# Designing a minibinder against ribosomal protein uS8

A tryptophan, presenting its broad ring from a helix beside a set of strands, is the landmark of this site on uS8, a protein of the small ribosomal subunit.

Target sequence: MIKLFCRYGIMVRMNVLADALKSINNAEKRGKRQVLIRPCSKVIVRFLTVMMKHGYIGEFEIIDDHRAGKIVVNLTGRLNKCGVISPRFDLQLKDLEKWQNNLLPSRQFGYIVLTTSAGIMDHEEARRKHTGGKILGFFF

The binder has 82 residues in three helices and starts as: GPEEEEEEFKRIFLAHIQEMQSIVAEAAERVGAETLTELYDALSEEQYRELRRRISEAFARFEEFNDEYKEFRARVEEEEAQ

Modelled complex:
């Protein structure tokens, strides 16, 4: 019972993130200036925070509707795609370093987002903290 | 075995992400951009449409791969529950 509930709960959270990122992709493709995300979740908010930090989206506002919440995200047109891989799998620092070493000379045009013991962060922060983690998704 | 198959999926996943990022990096190199803002300020409308087209094609291939990975994980989890 508890094991099945935890696995089910994890799957629901990943679906929610995947749906949110799909909504953002579609809105950016259509040239919209804003997108509404529901529900609000901590995982989505942290993912959006990483994207905003790197300038791929504008600011977002969390709206308390006394239910699961909503997020209004301002779009800049600078996001090409964001996505998840499901289910999550572990990435080690060596895997991240290989991936970065294979990038073209132009750098910083994409990020992997990880969940780690120290929280949700991009692969650059994870490298600075000398930690691996489970991959949540990516954007570029 | 399943462990070896999982490691292969990981390598291919990272390769798909690298392909998509390389498409953006190539566009940036062509226009001499070093930052995201410089890139989008410098792209012509035609270059922007081509960039998004290439990305969409690569992303579609990634999505097909991710569907394969989901099926693989579902089979492994089903066998472990037996």
């Amino acid at each position: 019972m508890i094991k099945l509930f935890c696995r089910y709960g994890i799957m629901v959270r990943m679906n929610v993130l995947a749906d949110a990122l799909k909504s953002i992709n579609n809105a950016e493709k259509r040239g919209k200036r804003q997108v509404l995300i529901r529900p609000c979740s901590k995982v989505i908010v942290r993912f959006l925070t990483v994207m905003m930090k790197h300038g791929y989206i504008g600011e977002f506002e969390i709206i308390d509707d006394h239910r699961a919440g909503k997020i209004v995200v301002n779009l800049t047109g600078r996001l090409n795609k964001c996505g998840v891989i499901s289910p999550r799998f572990d990435l080690q620092l060596k895997d991240l370093e290989k991936w970065q070493n294979n990038l073209l000379p132009s750098r910083q045009f994409g990020y992997i987002v990880l969940t780690t013991s120290a929280g949700i962060m991009d692969h650059e922060e994870a490298r600075r903290k000398h930690t691996g983690g489970k991959i949540l998704g990516f954007f570029f | 075995g399943p462990e070896e198959e999982e490691e292969e999926f990981k390598r291919i996943f990272l390769a798909h992400i690298q392909e998509m990022q390389s498409i953006v990096a190539e566009a940036a190199e062509r226009v001499g951009a070093e930052t995201l803002t410089e890139l989008y300020d410098a792209l012509s409308e035609e270059q922007y449409r081509e960039l998004r087209r290439r990305i969409s094609e690569a992303f579609a291939r990634f999505e097909e791969f991710n569907d394969e990975y989901k099926e693989f994980r579902a089979r492994v989890e089903e066998e472990e529950a037996q």

All structures here are computed, and every statement about binding rests on a prediction rather than a measurement. Each candidate mutates the incumbent, the best design so far, and is compared with it. Residues belong to the binder unless marked as the target's.

## 1. R52N/K70I

Problem: In helix 3, R52 hydrogen-bonds to the backbone of target L79 and N80, and K70 rests on target S86. What does R52N/K70I do?

Solution: Predicted binding is much weaker. Both new side chains only graze the target. Asparagine may be too short to keep the hydrogen bonds, though either mutation could be responsible.

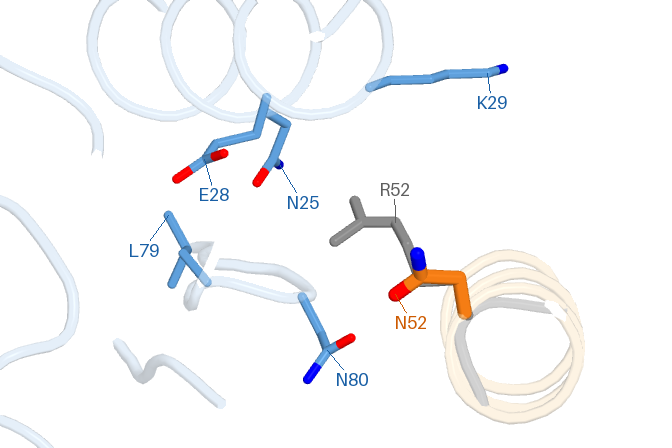
R52N near target L79 and N80, with the old side chain gray, the new one orange and target residues blue. In every panel, a dashed line is a polar contact in that particular model; the text goes by what most predictions agree on, which may be fewer bonds.

## 2. L14E/Q18M

Problem: In helix 1, L14 lies against target L91 and W99, the landmark tryptophan, while Q18 hydrogen-bonds to the backbone of target N102. How does L14E/Q18M fare?

Solution: The pair is predicted to be severely damaging. No reliable bound arrangement emerges. A charge facing a hydrophobic patch is a plausible cause, but methionine also gives up glutamine's amide.

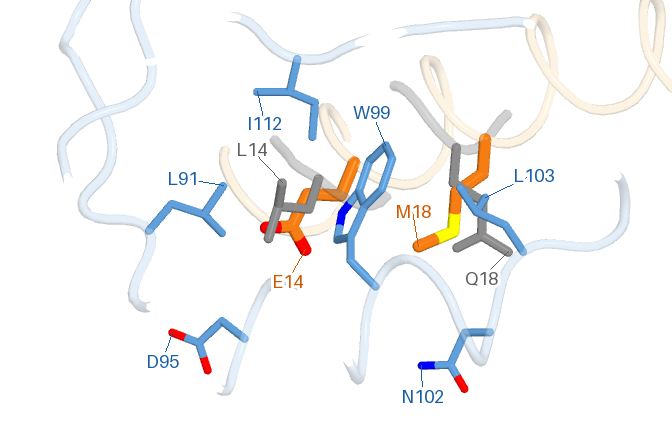
L14E/Q18M beside target L91, W99 and N102.

## 3. Y69F

Problem: Y69, in helix 3, contacts target loop residues S86, P87 and F89. What happens when Y69F removes its hydroxyl?

Solution: The candidate ranks far lower. The ring keeps target P87 and F89 but leaves S86, and binder R52 loses a hydrogen bond. The hydroxyl may help seat the helix against this loop.

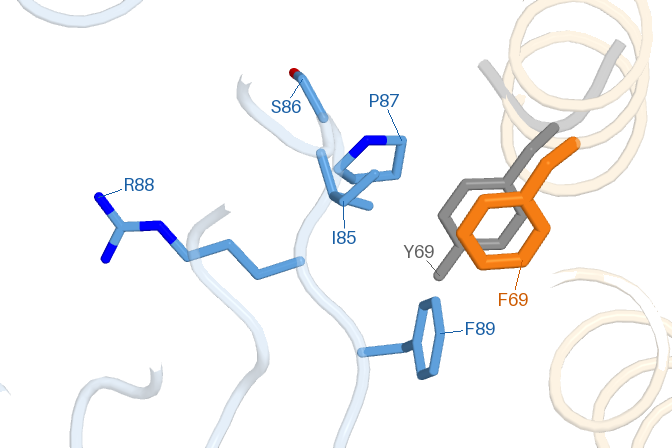
Y69F with target S86, P87 and F89.

## 4. A33I/K70H

Problem: Loop residue A33 grazes target F109, and K70 touches target S86. What follows from A33I/K70H?

Solution: It is predicted to diminish binding sharply. I33 adds no firm contact, while H70 hydrogen-bonds to the backbone of target S86. Losses elsewhere may outweigh that: I17 leaves target I112, and R52 releases the backbone of target N80.

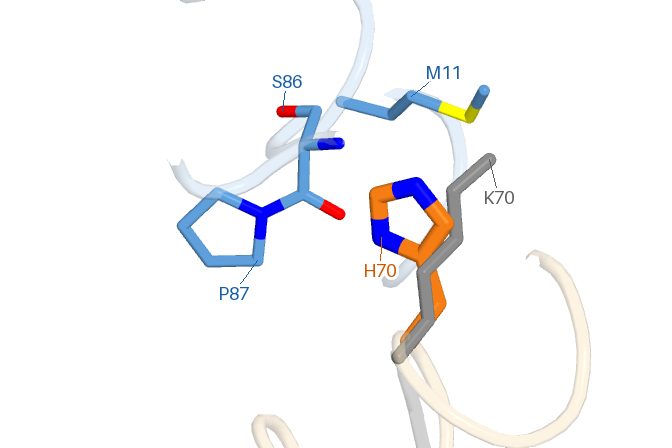
K70H near target S86 and P87.

## 5. S22Y/N66F

Problem: S22 in helix 1 has no steady partner, and N66 in helix 3 skims target V84, I85 and S86. Where does S22Y/N66F rank?

Solution: It ranks much lower. Y22 reaches target N102 and L103, and F66 meets target I85 and S86. However, M20, I55 and Y69 lose some packing, suggesting that the added bulk disturbs the existing fit.

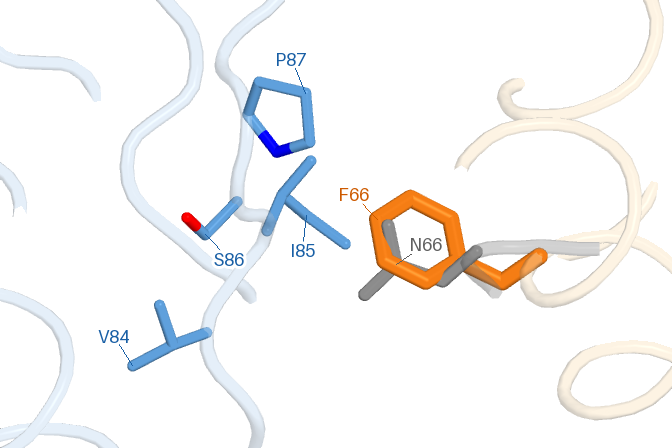
N66F beside target V84, I85 and S86.

## 6. F13V/S56D

Problem: F13 in helix 1 sits on target I85 and F89, while S56 in helix 3 brushes target K81. What is the effect of F13V/S56D?

Solution: The pair is predicted to be beneficial and gives the new incumbent. V13 keeps the same partners, neighboring F9 settles onto target I85 and P87, and D56 forms a salt bridge with target K81. Either the charge pairing or the repacking could explain the gain.

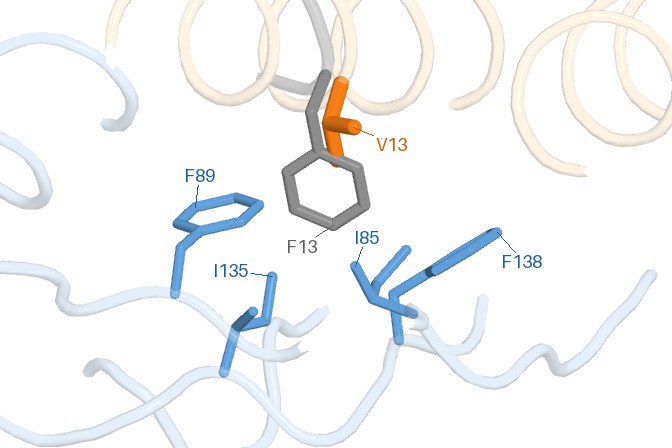
F13V with target I85 and F89.

## 7. F59Y

Problem: F59, in helix 3, nestles against target K81, C82 and F138. What does adding a hydroxyl through F59Y do?

Solution: Predicted binding is far weaker. Y59 keeps target K81 and F138 but loses C82, and contacts shift elsewhere. This spot probably accommodates a polar group poorly.

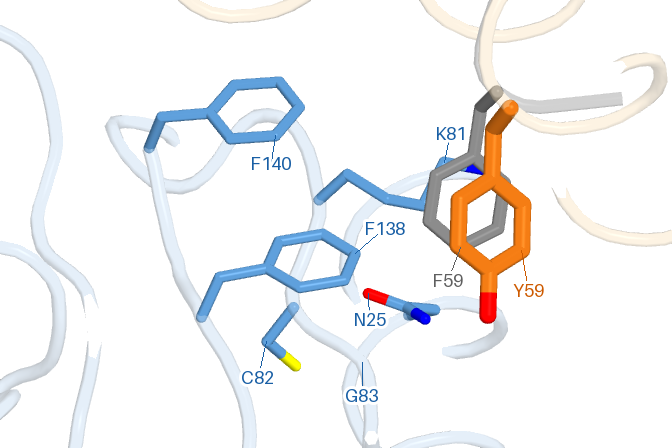
F59Y among target K81, C82 and F138.

## 8. L14Y

Problem: L14 still touches target L91 and W99. How does the aromatic replacement L14Y compare?

Solution: It is predicted to be strongly deleterious. Y14 retains both partners, but Q18 parts from target N102 and K10 from target D95. The larger ring may prop helix 1 away from the surface.

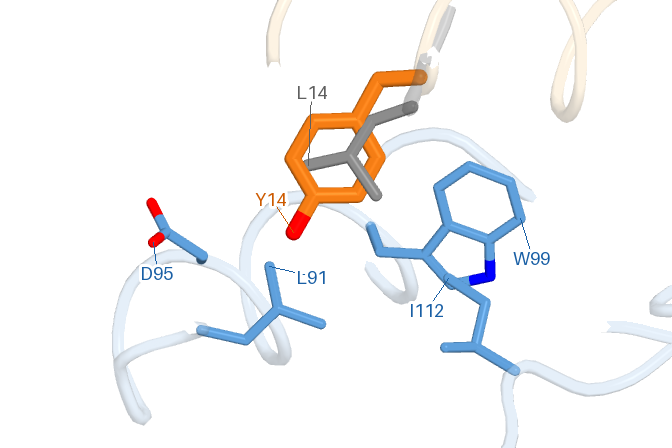
L14Y next to target L91, D95 and W99.

## 9. Q18R/N66H

Problem: Q18 bonds to the backbone of target N102, and N66 lightly touches target V84 and S86. What does Q18R/N66H bring?

Solution: It is predicted to boost binding, and both mutations are carried forward. R18 lies along target L103, while H66 contacts target I85 and hydrogen-bonds to the backbone of target S86. Q21 also gains packing against target W99 and G110. Both mutations may contribute.

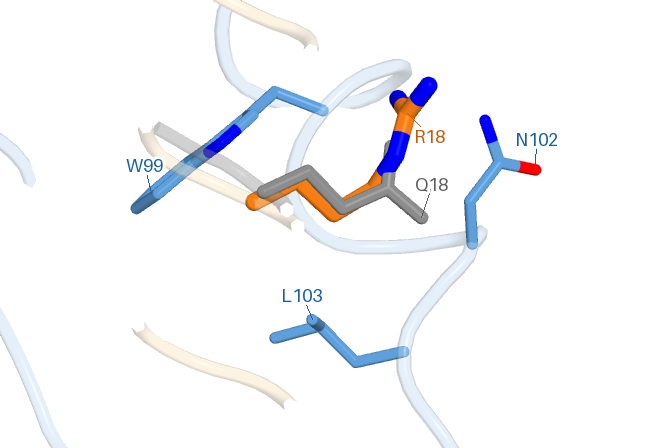
Q18R near target W99, N102 and L103.

## 10. H66L

Problem: H66 now combines packing against target I85 with a bond to the backbone of target S86. What about H66L?

Solution: This candidate ranks lower. Leucine's side chain cannot hydrogen-bond and scarcely reaches target I85, which suggests that histidine's polar ring matters here.

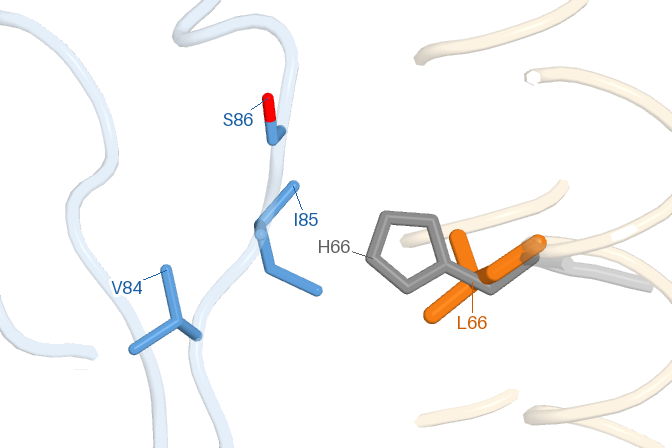
H66L beside target I85 and S86.

## 11. E34D/F59H

Problem: Loop residue E34 skims target F109, and F59 presses against target K81 and F138. How does E34D/F59H perform?

Solution: The prediction is for much weaker binding. The D34 backbone bonds to target Q108 and H59 keeps both partners, but L36 and F62 lose hydrophobic contacts. As with F59Y, polarity at 59 may be costly, although E34D could share the blame.

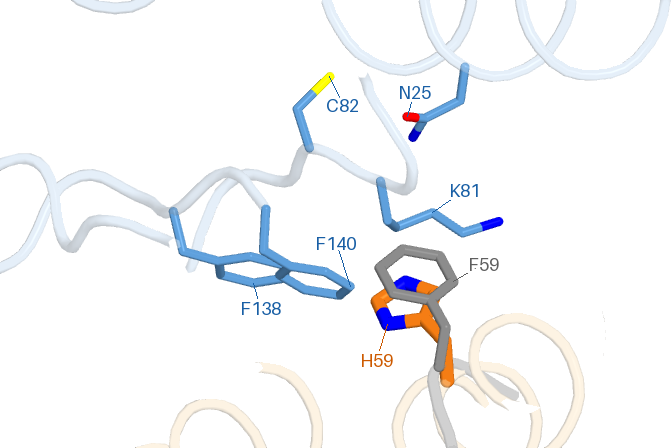
F59H with target K81 and F138.

## 12. I55W

Problem: I55, in helix 3, fits against target N80, K81 and F140. What results from I55W?

Solution: Tryptophan is predicted to be highly damaging. The binder can no longer be placed with confidence, probably because the rigid double ring needs more room than is available.

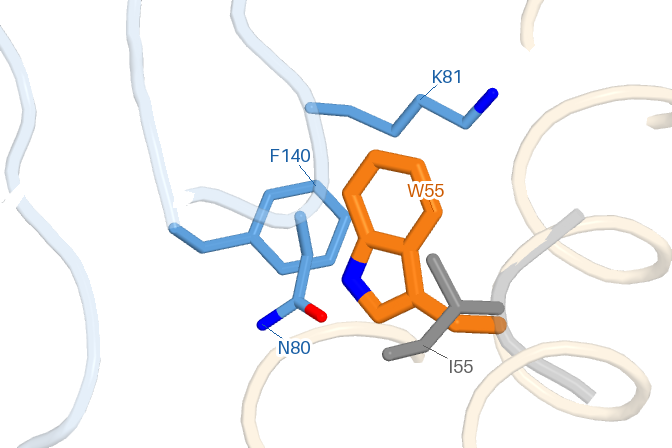
I55W laid onto the incumbent's pose, with target N80, K81 and F140.

## 13. M20I

Problem: M20, in helix 1, lies across target F138 and F140. How does M20I, another hydrophobic side chain, rank?

Solution: It ranks far lower. There is no dependable model of the complex to inspect, but branched isoleucine may lack the reach and flexibility to fit these rings.

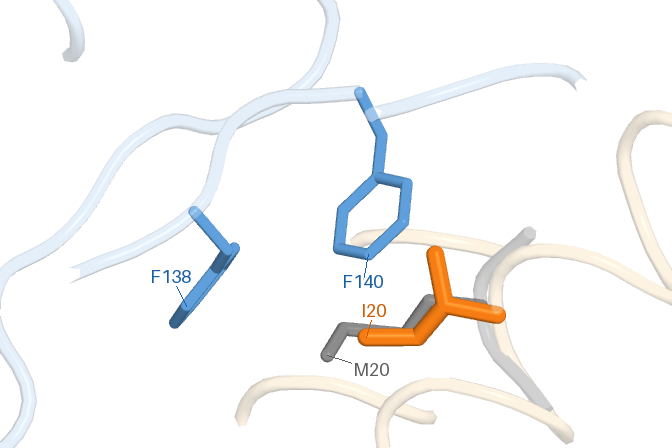
M20I next to target F138 and F140.

## 14. K10E/R52N

Problem: K10, in helix 1, touches target F89, bonds to the backbone of target D90 and forms a salt bridge with target D95. R52 hydrogen-bonds to target N80. What does K10E/R52N do?

Solution: The pair is predicted to diminish binding greatly. The binder's placement becomes uncertain. E10 may repel target D95 and N52 may fall short of target N80, but the effects cannot be separated.

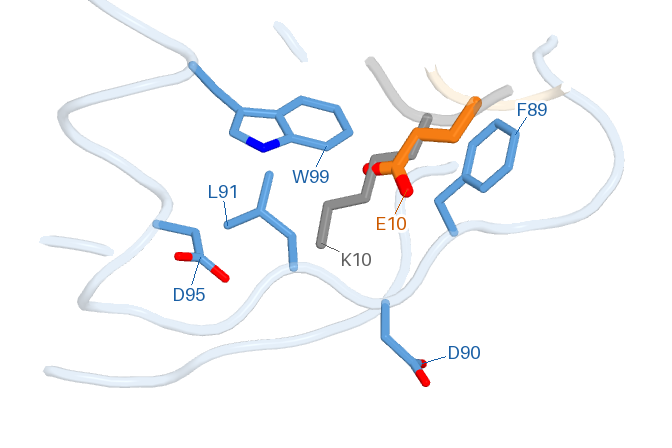
K10E near target F89, D90 and D95.

## 15. A25N/I55M

Problem: A25, in helix 1, grazes target S106, R107 and F109, while I55 contacts target N80, K81 and F140. How does A25N/I55M fare?

Solution: It is predicted to be neutral, so the incumbent stays. N25 bonds to the backbone of target F109, while R52 loses its bond to target N80. M55 keeps isoleucine's partners, perhaps bending to fit where tryptophan cannot.

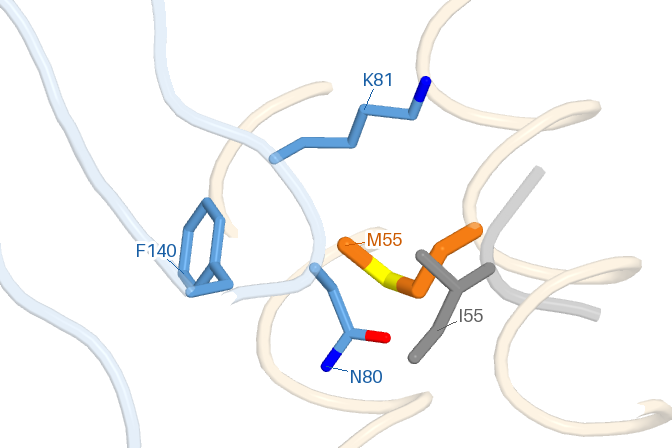
I55M among target N80, K81 and F140.

## 16. A25L

Problem: A25 remains in light contact with the target loop around R107. What is the effect of A25L alone?

Solution: Predicted binding is weaker. L25 gains packing against target R107 and F109, while distant K10 loses packing against target D95. These contacts do not clearly explain the drop.

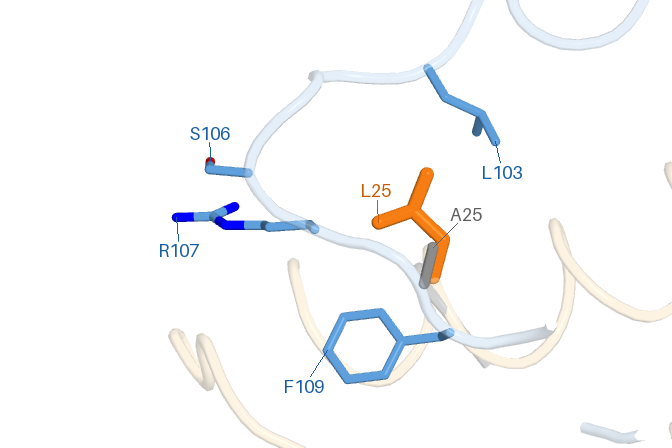
A25L beside target S106, R107 and F109.

## 17. K10I/Q21Y

Problem: K10 engages target F89, D90 and D95. Q21, also in helix 1, touches target W99, L103 and F109 and bonds to the backbone of target G110. Where does K10I/Q21Y rank?

Solution: It ranks about level and is not carried forward. I10 retains only target F89, while Y21 reaches target F140 and bonds to the backbone of target Y111 and F139. Gains at one position may offset losses at the other.

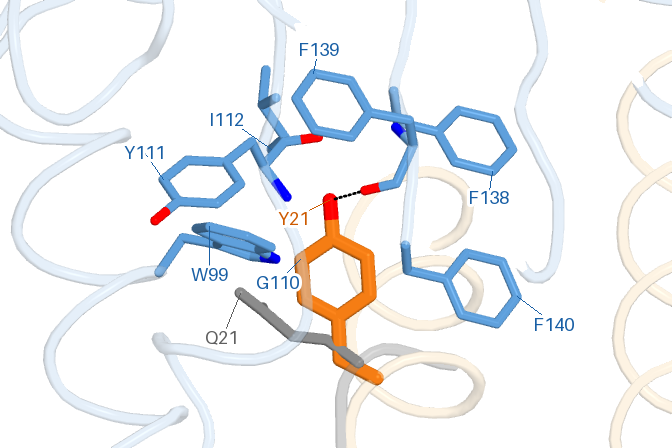
Q21Y with target W99, Y111, F139 and F140.

## 18. F9Y/Y40F

Problem: F9, in helix 1, contacts target I85, S86, P87 and F89. Y40, in helix 2, leans on target R78 and hydrogen-bonds to target N80. What comes of F9Y/Y40F?

Solution: The exchange is predicted to be severely deleterious. It yields no trustworthy pose. Removing the hydrogen-bonding hydroxyl at 40, or adding one in largely nonpolar surroundings at 9, could be the cause.

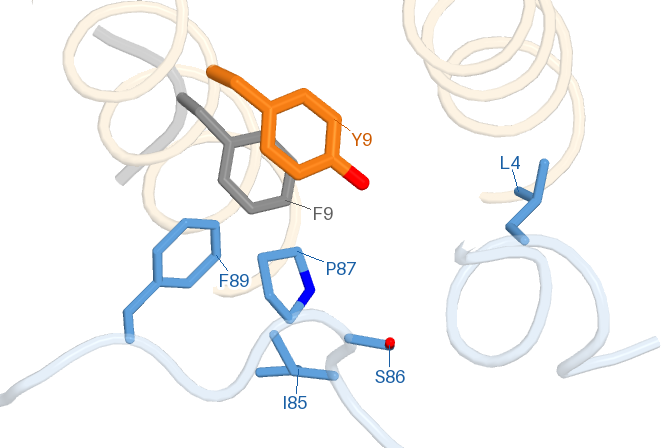
F9Y near target I85, P87 and F89.

## 19. R52Q

Problem: R52 hydrogen-bonds to target N80. What happens when R52Q removes its charge?

Solution: The mutation is predicted to be advantageous and is kept. Q52 preserves the bond, and Q21 gains contacts with target F139 and F140, although F9 loses packing. Adequate reach may matter more than charge here, since both candidates carrying the shorter asparagine rank far lower.

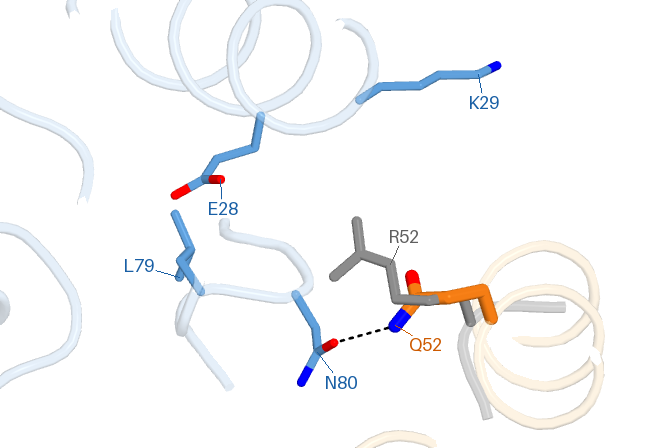
R52Q beside target L79 and N80.

## What this target wants

The best design carries F13V/Q18R/R52Q/S56D/N66H and ranks far higher than the start.

Final sequence: GPEEEEEEFKRIVLAHIREMQSIVAEAAERVGAETLTELYDALSEEQYRELQRRIDEAFARFEEFHDEYKEFRARVEEEEAQ

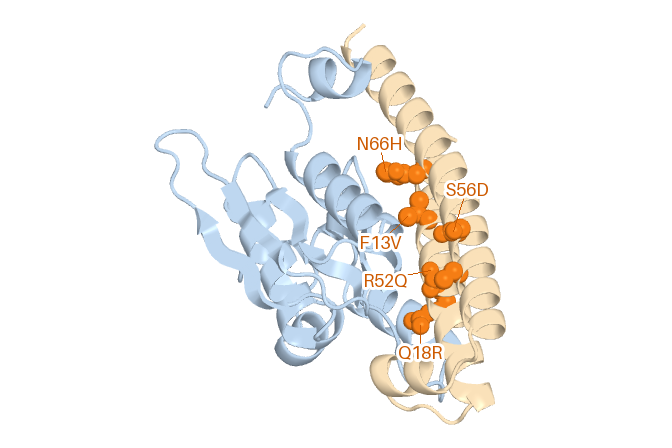
The final complex, with the target pale blue, the binder pale orange and side chains that differ from the start as orange spheres.

The predictions favor a closely fitted hydrophobic center. In helix 1, V13, L14, I17 and M20 cover target I85, F89, L91, W99, F138 and F140. In helix 3, I55, F59 and F62 meet the same strands, with a medium-sized nonpolar side chain preferred at 55 and a nonpolar ring at 59. V24, A28 and L36 gather around target F109.

Around that center, the predictions favor side chains that both pack and hydrogen-bond, as R18, Q21, Y40, H66 and Y69 do. Glutamine suits position 52, and the best design sets an acid at 56 opposite target K81.

The predictions argue against large rings at 14 and 55, isoleucine at 20, leucine at 25 or 66, polar rings at 59 and loss of the hydroxyl at 69. Acids at 10 or 14 and asparagine at 52 also look unfavorable, though only paired mutations test them. New contacts alone do not ensure stronger predicted binding, so each mutation needs judging across the whole interface.